# A nanobody against an EthD domain-containing protein

A tyrosine sits on a helix of the target, an EthD domain-containing protein from Pseudomonadota, amid charged side chains and near a leucine-bearing loop. The binder that meets it is a nanobody. Every structure here is computed, and each outcome describes how binding is predicted to change, with nothing measured.

Target sequence: MLKMTMLVRRLPSLDHDEFDRYWREAHGPLVTRLALPLRIRRYVQTTVDAGDPVQDALRQARGTLAVDFDGLGELWWDSLDDYRAVRSTPEGLAAVAEVTADERRFVDLSRSCLWFGIERPMIG

Starting nanobody: DVQLQASGGGSVQAGGSLRLSCVASQNVDSLNDMGWYRQVPGSQRERVALIIGRITFYAGSVEGRFTISRDNAKNSIYLQMNNLKPEDSAVYYCRAYKGEDYWGQGTQVTVSS

Structure prediction before any mutation:
């Protein structure tokens, strides 16, 4: 399956909880409603919990950078061909336009990134 | 370019109500978000309310008393302000975001004891 991961940073006008609420309550249901014309097989939102002391201790023990993003969006398609086929129909084009317009309401795209990946199951 | 015109300010006694209006030069449904800010002299503007699509957010000091709403047919947002307190006295500004910030001119709200 094709997987797309998006590292998401919120618009400057929002705090993290406001970003998370809009993502969960408005954007998530929109993507879910449009999943068929978008050919999405799975969609997962993972928000950052910046207040967990166990997480803070782990970060310090491993010497990693502090988290400076708000979450990850993960989407799956059967294949790259299925992803491309979305744009071959009027319904698919309209769905893409609607989701991308809504994304601009809460995501700072200039400070976010996305990539396609291939999952390599190591456990499970 | 988005132009915003705020109105509806005035003087009212504590416990009273006012409704602010903000008319946009573009369809308000096409804007990323809109909101109301307020400023007292010598302080920074503070966000009072924000609307993004159908989701609303409020400053803690006004939650339960103020309601932001949108009317797409009139290209407007509103701020219904109930149970007004002297601390709510400020110049109120509407704001829109579409790639950058756009601000309306302020409308004065004065709440007397």
């Amino acid at each position: 399956m094709l997987k797309m991961t998006m590292l998401v940073r919120r618009l400057p006008s929002l705090d993290h909880d406001e970003f998370d609420r809009y993502w969960r309550e408005a954007h998530g249901p929109l993507v879910t409603r449009l999943a068929l014309p978008l050919r999405i097989r799975r969609y997962v939102q993972t928000t950052v919990d910046a207040g967990d002391p166990v997480q803070d201790a782990l970060r310090q023990a491993r010497g990693t950078l502090a988290v400076d993003f708000d979450g990850l969006g993960e989407l799956w398609w059967d294949s790259l061909d299925d992803y491309r086929a979305v744009r071959s129909t009027p319904e698919g084009l309209a769905a893409v336009a609607e989701v991308t317009a809504d994304e601009r309401r809460f995501v700072d795209l200039s400070r976010s990134c996305l990539w396609f990946g291939i999952e390599r199951p190591m456990i499970g | 370019d988005v132009q915003l015109q705020a109105s509806g300010g005035g003087s009212v006694q504590a416990g009273g109500s006012l409704r602010l209006s903000c008319v946009a030069s573009q369809n308000v449904d096409s804007l990323n978000d809109m909101g109301w800010y307020r400023q007292v002299p010598g302080s920074q503007r503070e966000r009072v309310a924000l609307i993004i699509g159908r989701i609303t957010f409020y400053a803690g000091s006004v939650e339960g008393r103020f309601t932001i709403s949108r009317d797409n047919a009139k290209n407007s947002i509103y701020l219904q302000m109930n149970n007004l307190k002297p601390e709510d006295s400020a110049v109120y500004y509407c704001r829109a975001y579409k790639g950058e910030d756009y601000w309306g001119q302020g409308t004065q709200v004065t709440v007397s004891s």

Positions count sequentially along each chain, with no antibody numbering scheme. The tyrosine is Y22, and the target's site also includes helical E18, R21, E25, A26, A101, R104 and R105, and loop residues L11, S13 and L14.

At the start, the binder's CDR2 loop lies across Y22 and its neighbors, CDR1 hydrogen-bonds to R104 and R105, and Y97 of CDR3 rests on L11. The binder's framework R47 forms a salt bridge with E18 and a hydrogen bond to the S13 backbone. Each candidate is made from the best design so far and compared with it.

## CDR2 and the helix around Y22

What comes of I to L at position 52, I to F at 55 and F to Y at 57?

The calculation strongly disfavors them. Beforehand, the binder's I52 nestles against the target's L14, Y22 and R105, I55 against R21, Y22 and A26, and F57 against E18 and R21. Afterward there is no reliable pose. A ring at 55 may crowd the helix, but the three effects cannot be separated.

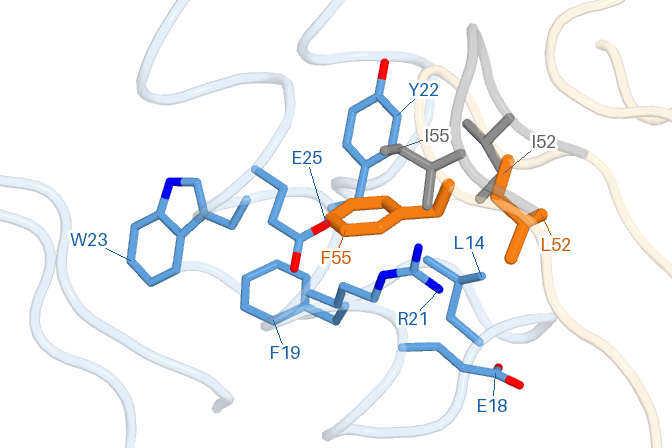
I to L at 52 and I to F at 55 overlaid on the earlier pose, with old side chains gray, new ones orange and target residues, including L14, R21 and Y22, blue. Dashes in these pictures mark polar contacts in a single prediction; the discussion ignores those that don't recur across predictions.

How does I to M at position 55 fare alongside F to Y at 57?

This pair is strongly disfavored, and its placement is uncertain. Methionine is hydrophobic like isoleucine but longer and more flexible, so it may fit less snugly over the target's Y22 and A26. The hydroxyl added at 57 could also contribute.

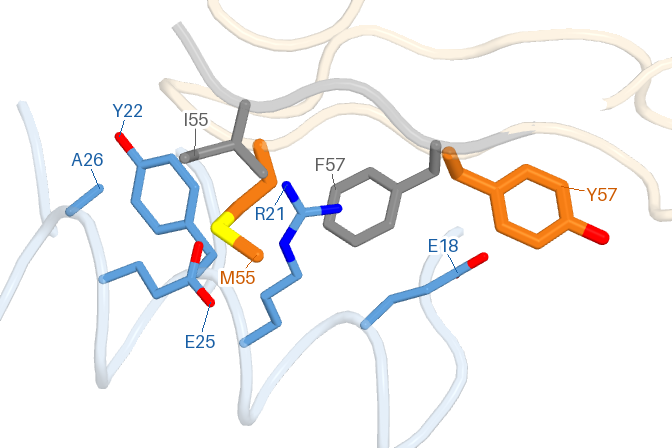
I to M at 55 and F to Y at 57 overlaid on the earlier pose, by the target's E18, R21 and Y22.

What about T to M at position 56 with Y to K at 97?

Predicted binding is far weaker, with no dependable pose. The binder's T56 bonds to the target's R21 through its backbone, which methionine could also do, though losing a branched side chain might alter the loop. Lysine at 97 removes the ring that covers L11.

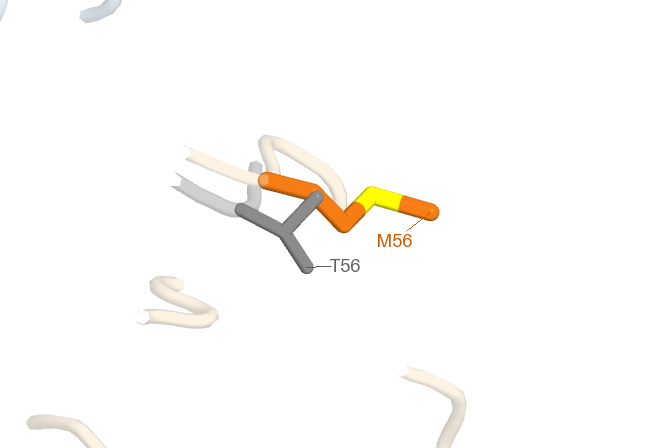
T to M at 56, with no target residue near enough to draw.

What follows from D to N at position 33, I to L at 52 and F to Y at 57?

The calculation favors this candidate, and all three edits carry forward. The binder's D33 only grazes the target, whereas N33 hydrogen-bonds to the R105 backbone. L52 keeps isoleucine's three partners. Y57 no longer packs against R21 but stays on E18 and bonds to its backbone.

The new hydrogen bonds are a plausible source of the gain. Since L52 and Y57 also appear in the opening candidate, suspicion there shifts toward F55, although that design also lacks N33.

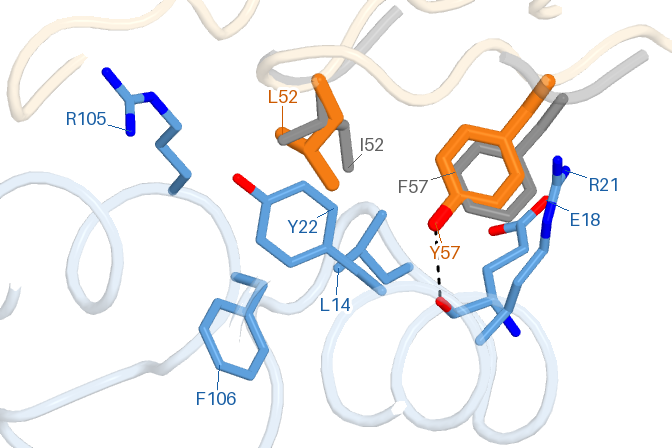
I to L at 52 and F to Y at 57 among the target's L14, E18, Y22 and R105.

How does the site take I to K at position 55 and Y to M at 57?

The pair is heavily disfavored. The binder's K55 packs on the target's Y22 and E25 and forms a salt bridge with E25, but its charge sits near positive R21. M57 touches E18 and Y22 without tyrosine's hydrogen bond. The binder's L50 gains contact with E18, while T56 loses its bond to R21. Repulsion and lost bonds appear to outweigh the salt bridge.

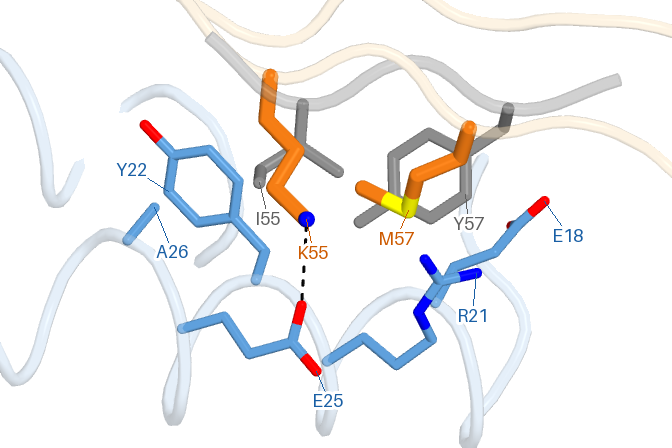
I to K at 55 and Y to M at 57 beside the target's E18, R21, Y22 and E25.

And G to N at position 53 with Y to D at 57?

The calculation comes down strongly against them and settles on no pose. The binder's G53 skims the target's Y22 and R105, where a side chain may not fit. Aspartate at 57 gives up the ring and would bring negative charge toward E18.

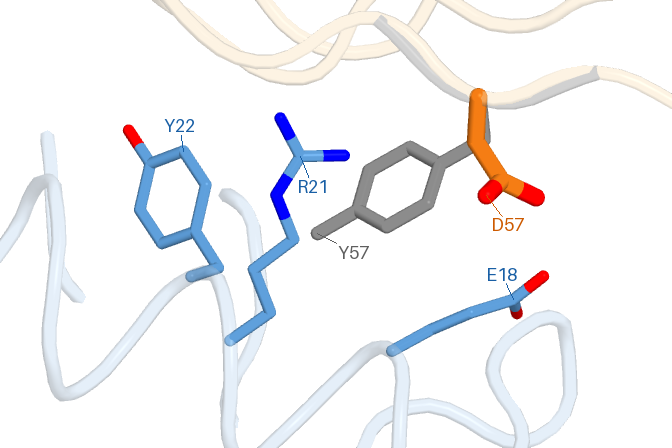
Y to D at 57 overlaid on the earlier pose, near the target's E18, R21 and Y22.

## The flanks of the site, by L11, L14 and E18

What happens with N to F at position 32, Y to R at 57 and Y to K at 97?

They are strongly disfavored, and the binder shifts. N32 lies against the target's R105 in the best design so far, while F32 reaches L14 and Y22 as well. R57 leaves E18 to pair with E25, close to like-charged R21. K97 abandons L11 for salt bridges with D15 and E18.

The binder's N33 and L52 also pick up E18, but L52 loses L14, and R47 gives up both its links and ends up near R21. The new contacts seem a poor trade for the old arrangement.

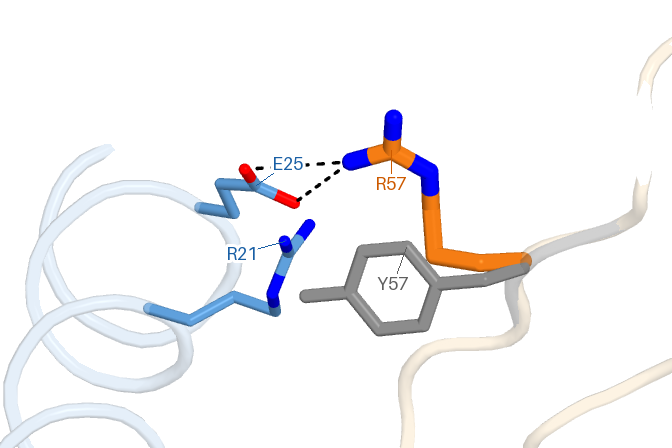
Y to R at 57 by the target's R21 and E25, with the old binder overlaid on the new pose.

Where do L to G at position 50 and Y to F at 97 lead?

Modelled binding drops sharply. The binder's L50 only brushes the target's L14, and glycine makes no lasting contact. F97 rests on S13 instead of L11. The binder's R47 loses its bond to the S13 backbone, despite added packing by R47 on E18, I55 on E25 and Y57 on R21. L50 might support its neighbors, or tyrosine's hydroxyl might help position CDR3.

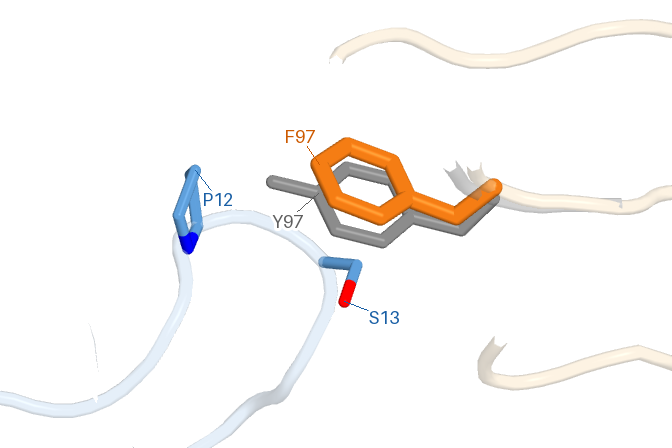
Y to F at 97 near the target's P12 and S13, with the old binder overlaid on the new pose.

## Between Y22 and R105

What is the effect of L to S at position 52 and R to G at 54?

The result is plainly disfavored. The binder's S52 still touches the target's Y22 and bonds to the R105 backbone, but no longer packs against L14 or R105. Glycine loses R54's hydrogen bond to the E25 backbone. New contacts from the binder's N32 to R104, N33 to S13 and Y57 to L14 do not compensate. Serine probably leaves this hydrophobic spot underfilled.

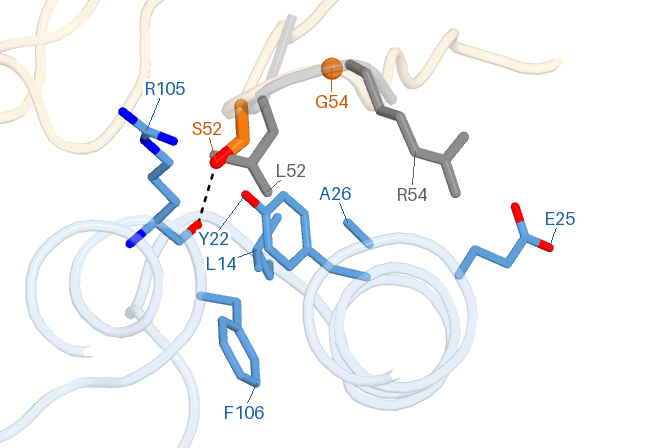
L to S at 52 and R to G at 54 with the target's L14, Y22, E25 and R105.

How do L to F at position 52 and I to L at 55 compare?

They are disfavored by a wide margin, with no trustworthy pose. Both stay hydrophobic, which suggests that shape matters. Phenylalanine may be too bulky between the target's L14, Y22 and R105, and leucine branches differently from the isoleucine lying on R21, Y22 and A26.

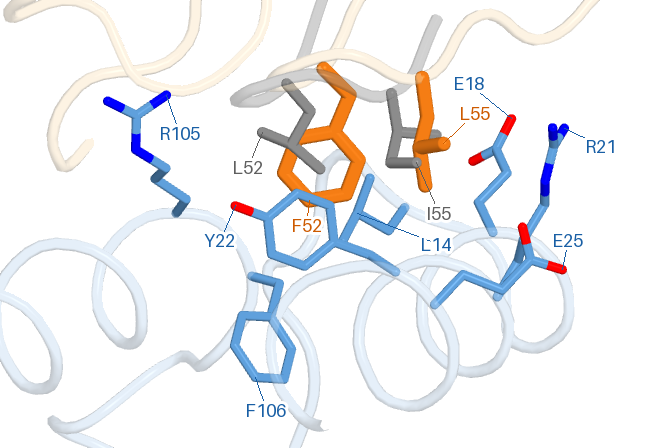
L to F at 52 and I to L at 55 around the target's L14, R21, Y22 and R105.

What of R to T at position 54 with Y to D at 57?

The calculation strongly disfavors the pair and cannot place the binder confidently. The edits remove the arginine that bonds to the target's E25 backbone and the ring on E18. This second setback with D57 fits repulsion from E18, without isolating it.

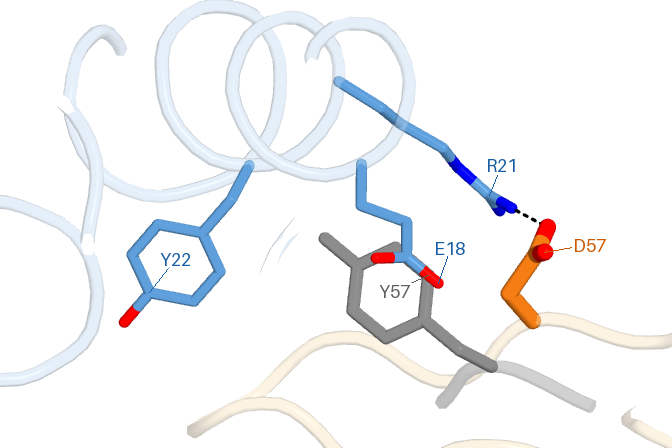
Y to D at 57 beside the target's E18, R21 and Y22.

What results from L to Q at position 52, G to Y at 53 and I to H at 55?

This candidate is strongly disfavored, leaving no clear pose to inspect. All three original residues lie by the target's Y22. Two hydrophobic side chains turn polar and glycine gains a large ring, so poorer packing and crowding are both plausible.

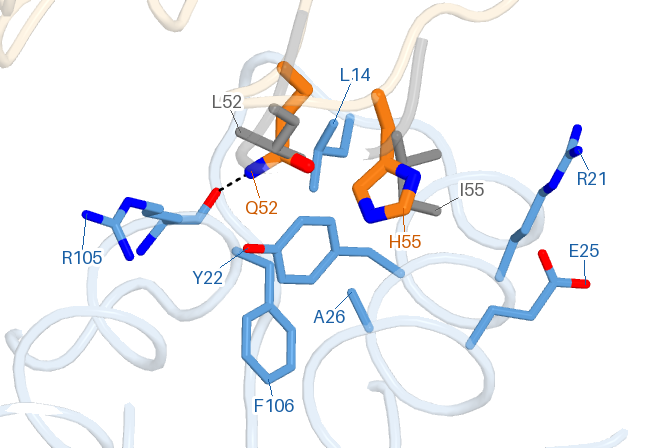
L to Q at 52 and I to H at 55 near the target's L14, R21, Y22 and R105.

How are N to D at position 32 and N to S at 33 received?

Both join the best design so far, as the calculation favors the pair. The binder's D32 packs against the target's R104 as well as R105, where N32 meets only R105. Negative charge should suit two arginines, though no salt bridge is seen. S33 makes no stable contact, so N33's bond to the R105 backbone is evidently dispensable here.

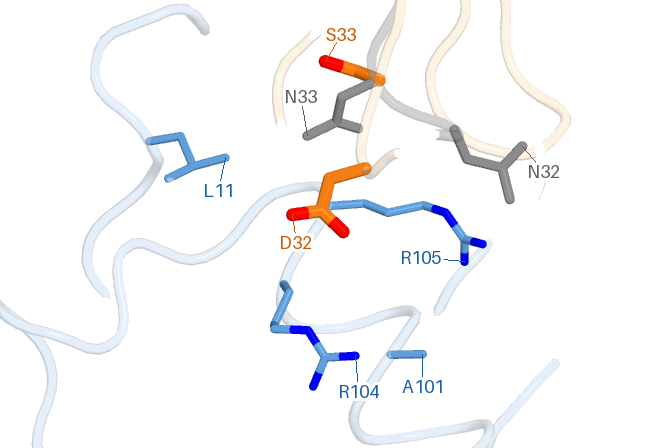
N to D at 32 and N to S at 33 with the target's L11, A101, R104 and R105.

What do G to L at position 53, R to E at 54 and R to S at 95 bring?

They bring a large predicted loss and an unresolved pose. Leucine adds bulk beside the target's Y22 and R105, glutamate reverses a charge near E25, and serine replaces a CDR3 arginine that scarcely reaches S13. Any of these could be responsible.

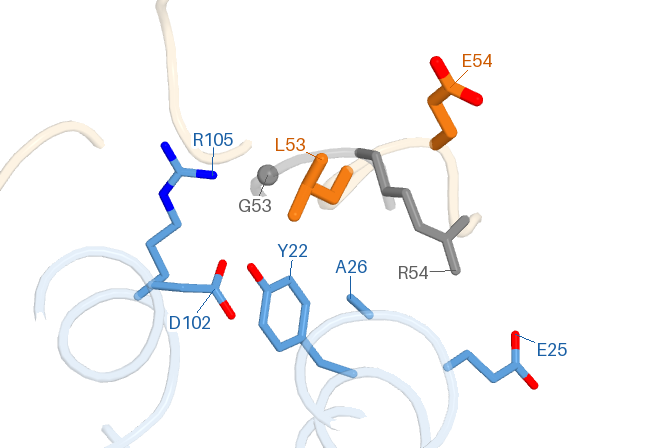
G to L at 53 and R to E at 54 by the target's Y22, E25 and R105.

What about L to I at position 52 with R to E at 54?

The calculation favors these edits, and both are kept. The restored I52 meets the target's L14, Y22 and R105 just as leucine does. E54 loses the bond to the E25 backbone and gains no regular partner, so the contacts do not explain the improvement. E54 can clearly be accommodated, which points toward L53 or S95 in the previous candidate.

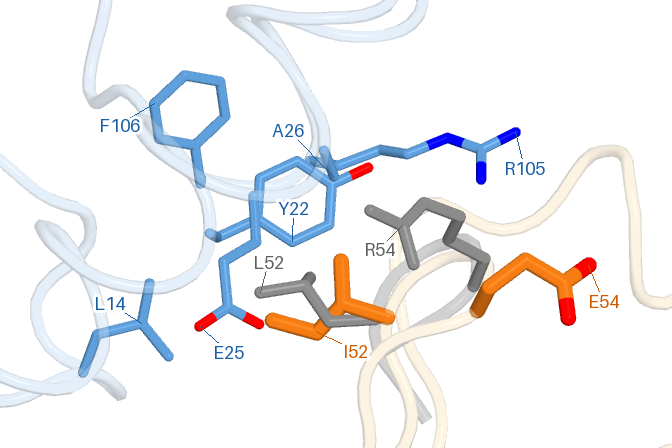
L to I at 52 and R to E at 54 among the target's L14, Y22, E25 and R105.

## The hydrophobic contacts at Y22 and L11

How does I to T at position 52 do with Y to K at 97?

It is heavily disfavored, and no convincing pose emerges. Threonine keeps isoleucine's branching but offers less hydrophobic surface to the target's L14 and Y22. Lysine again replaces the ring on L11, and either loss could matter.

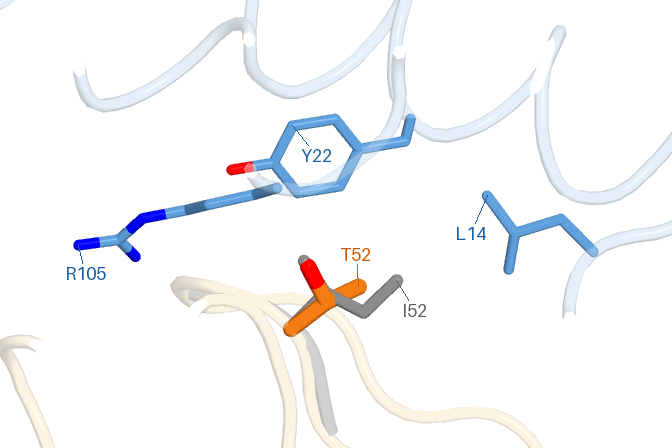
I to T at 52 overlaid on the earlier pose, with the target's L14, Y22 and R105.

What changes with I to M at position 55 and Y to L at 97?

The pair is plainly disfavored by the calculation. The binder's M55 keeps the target's R21 and Y22 but trades A26 for E25, while L97 hardly reaches L11. Both substitutes are hydrophobic, yet they seem to fit these surfaces less well.

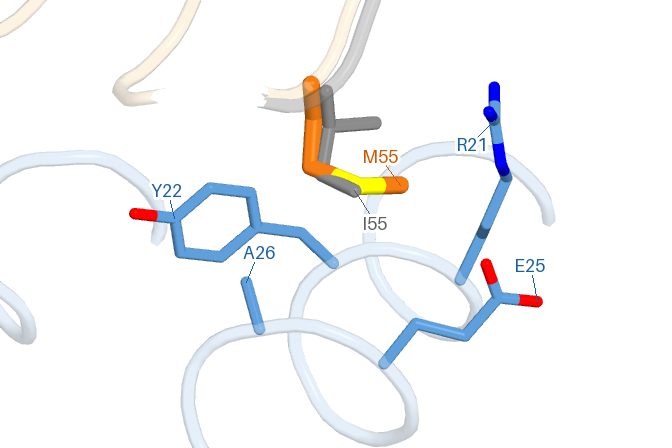
I to M at 55 against the target's R21, Y22, E25 and A26.

And what of G to F at position 53 with I to S at 55?

The calculation strongly disfavors them, with no secure pose. Phenylalanine may crowd the target's Y22 and R105, while serine would leave much of isoleucine's footprint on R21, Y22 and A26 uncovered.

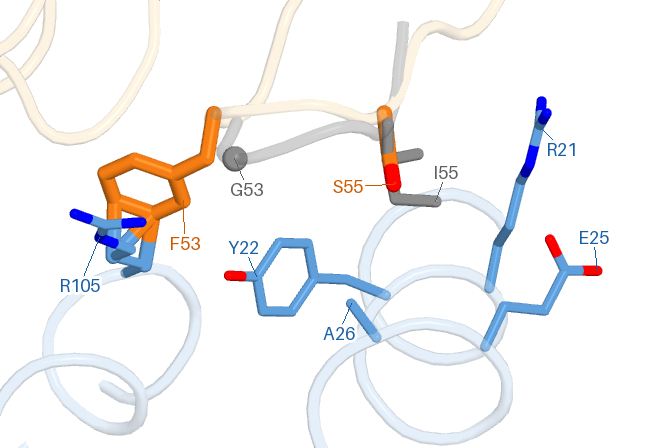
G to F at 53 and I to S at 55 near the target's R21, Y22, A26 and R105.

## What the target wants

The best design overall comes from the candidate pairing I52 with E54. It differs from the start by N to D at position 32, D to S at 33, R to E at 54 and F to Y at 57. The calculation favors it strongly over the start and models its interface confidently.

Final nanobody: DVQLQASGGGSVQAGGSLRLSCVASQNVDSLDSMGWYRQVPGSQRERVALIIGEITYYAGSVEGRFTISRDNAKNSIYLQMNNLKPEDSAVYYCRAYKGEDYWGQGTQVTVSS

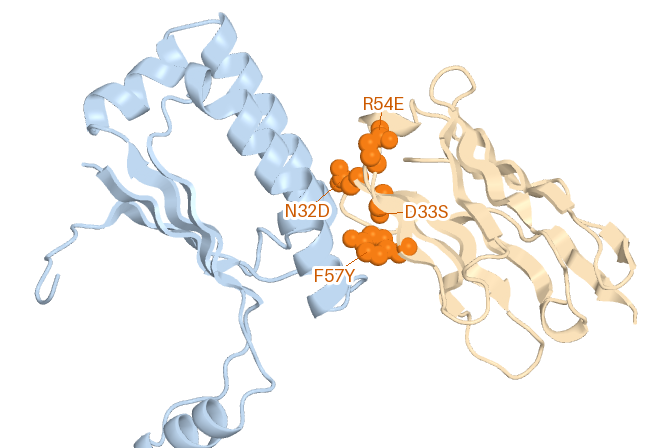
The whole final complex, with the target pale blue, the binder pale orange and side chains that differ from the start as orange spheres.

Edits always come in groups, so preferences at single positions are inferences. The predictions favor a hydrophobic center on the target's Y22, with isoleucine or leucine at binder position 52, isoleucine at 55 and glycine at 53. Around it they favor tyrosine at 57 on E18, tyrosine at 97 on L11, and aspartate at 32 beside R104 and R105. The binder's R47 keeps its links to S13 and E18, and T56 its backbone bond to R21. Positions 33 and 54 need no direct contact.

The predictions argue against a side chain at 53, polar or aromatic residues at 52, and replacing L50, I55 or Y97. They also disfavor designs with aspartate at 57, or with positive charge at 55 or 57, where a salt bridge to the target's E25 comes with R21 close by.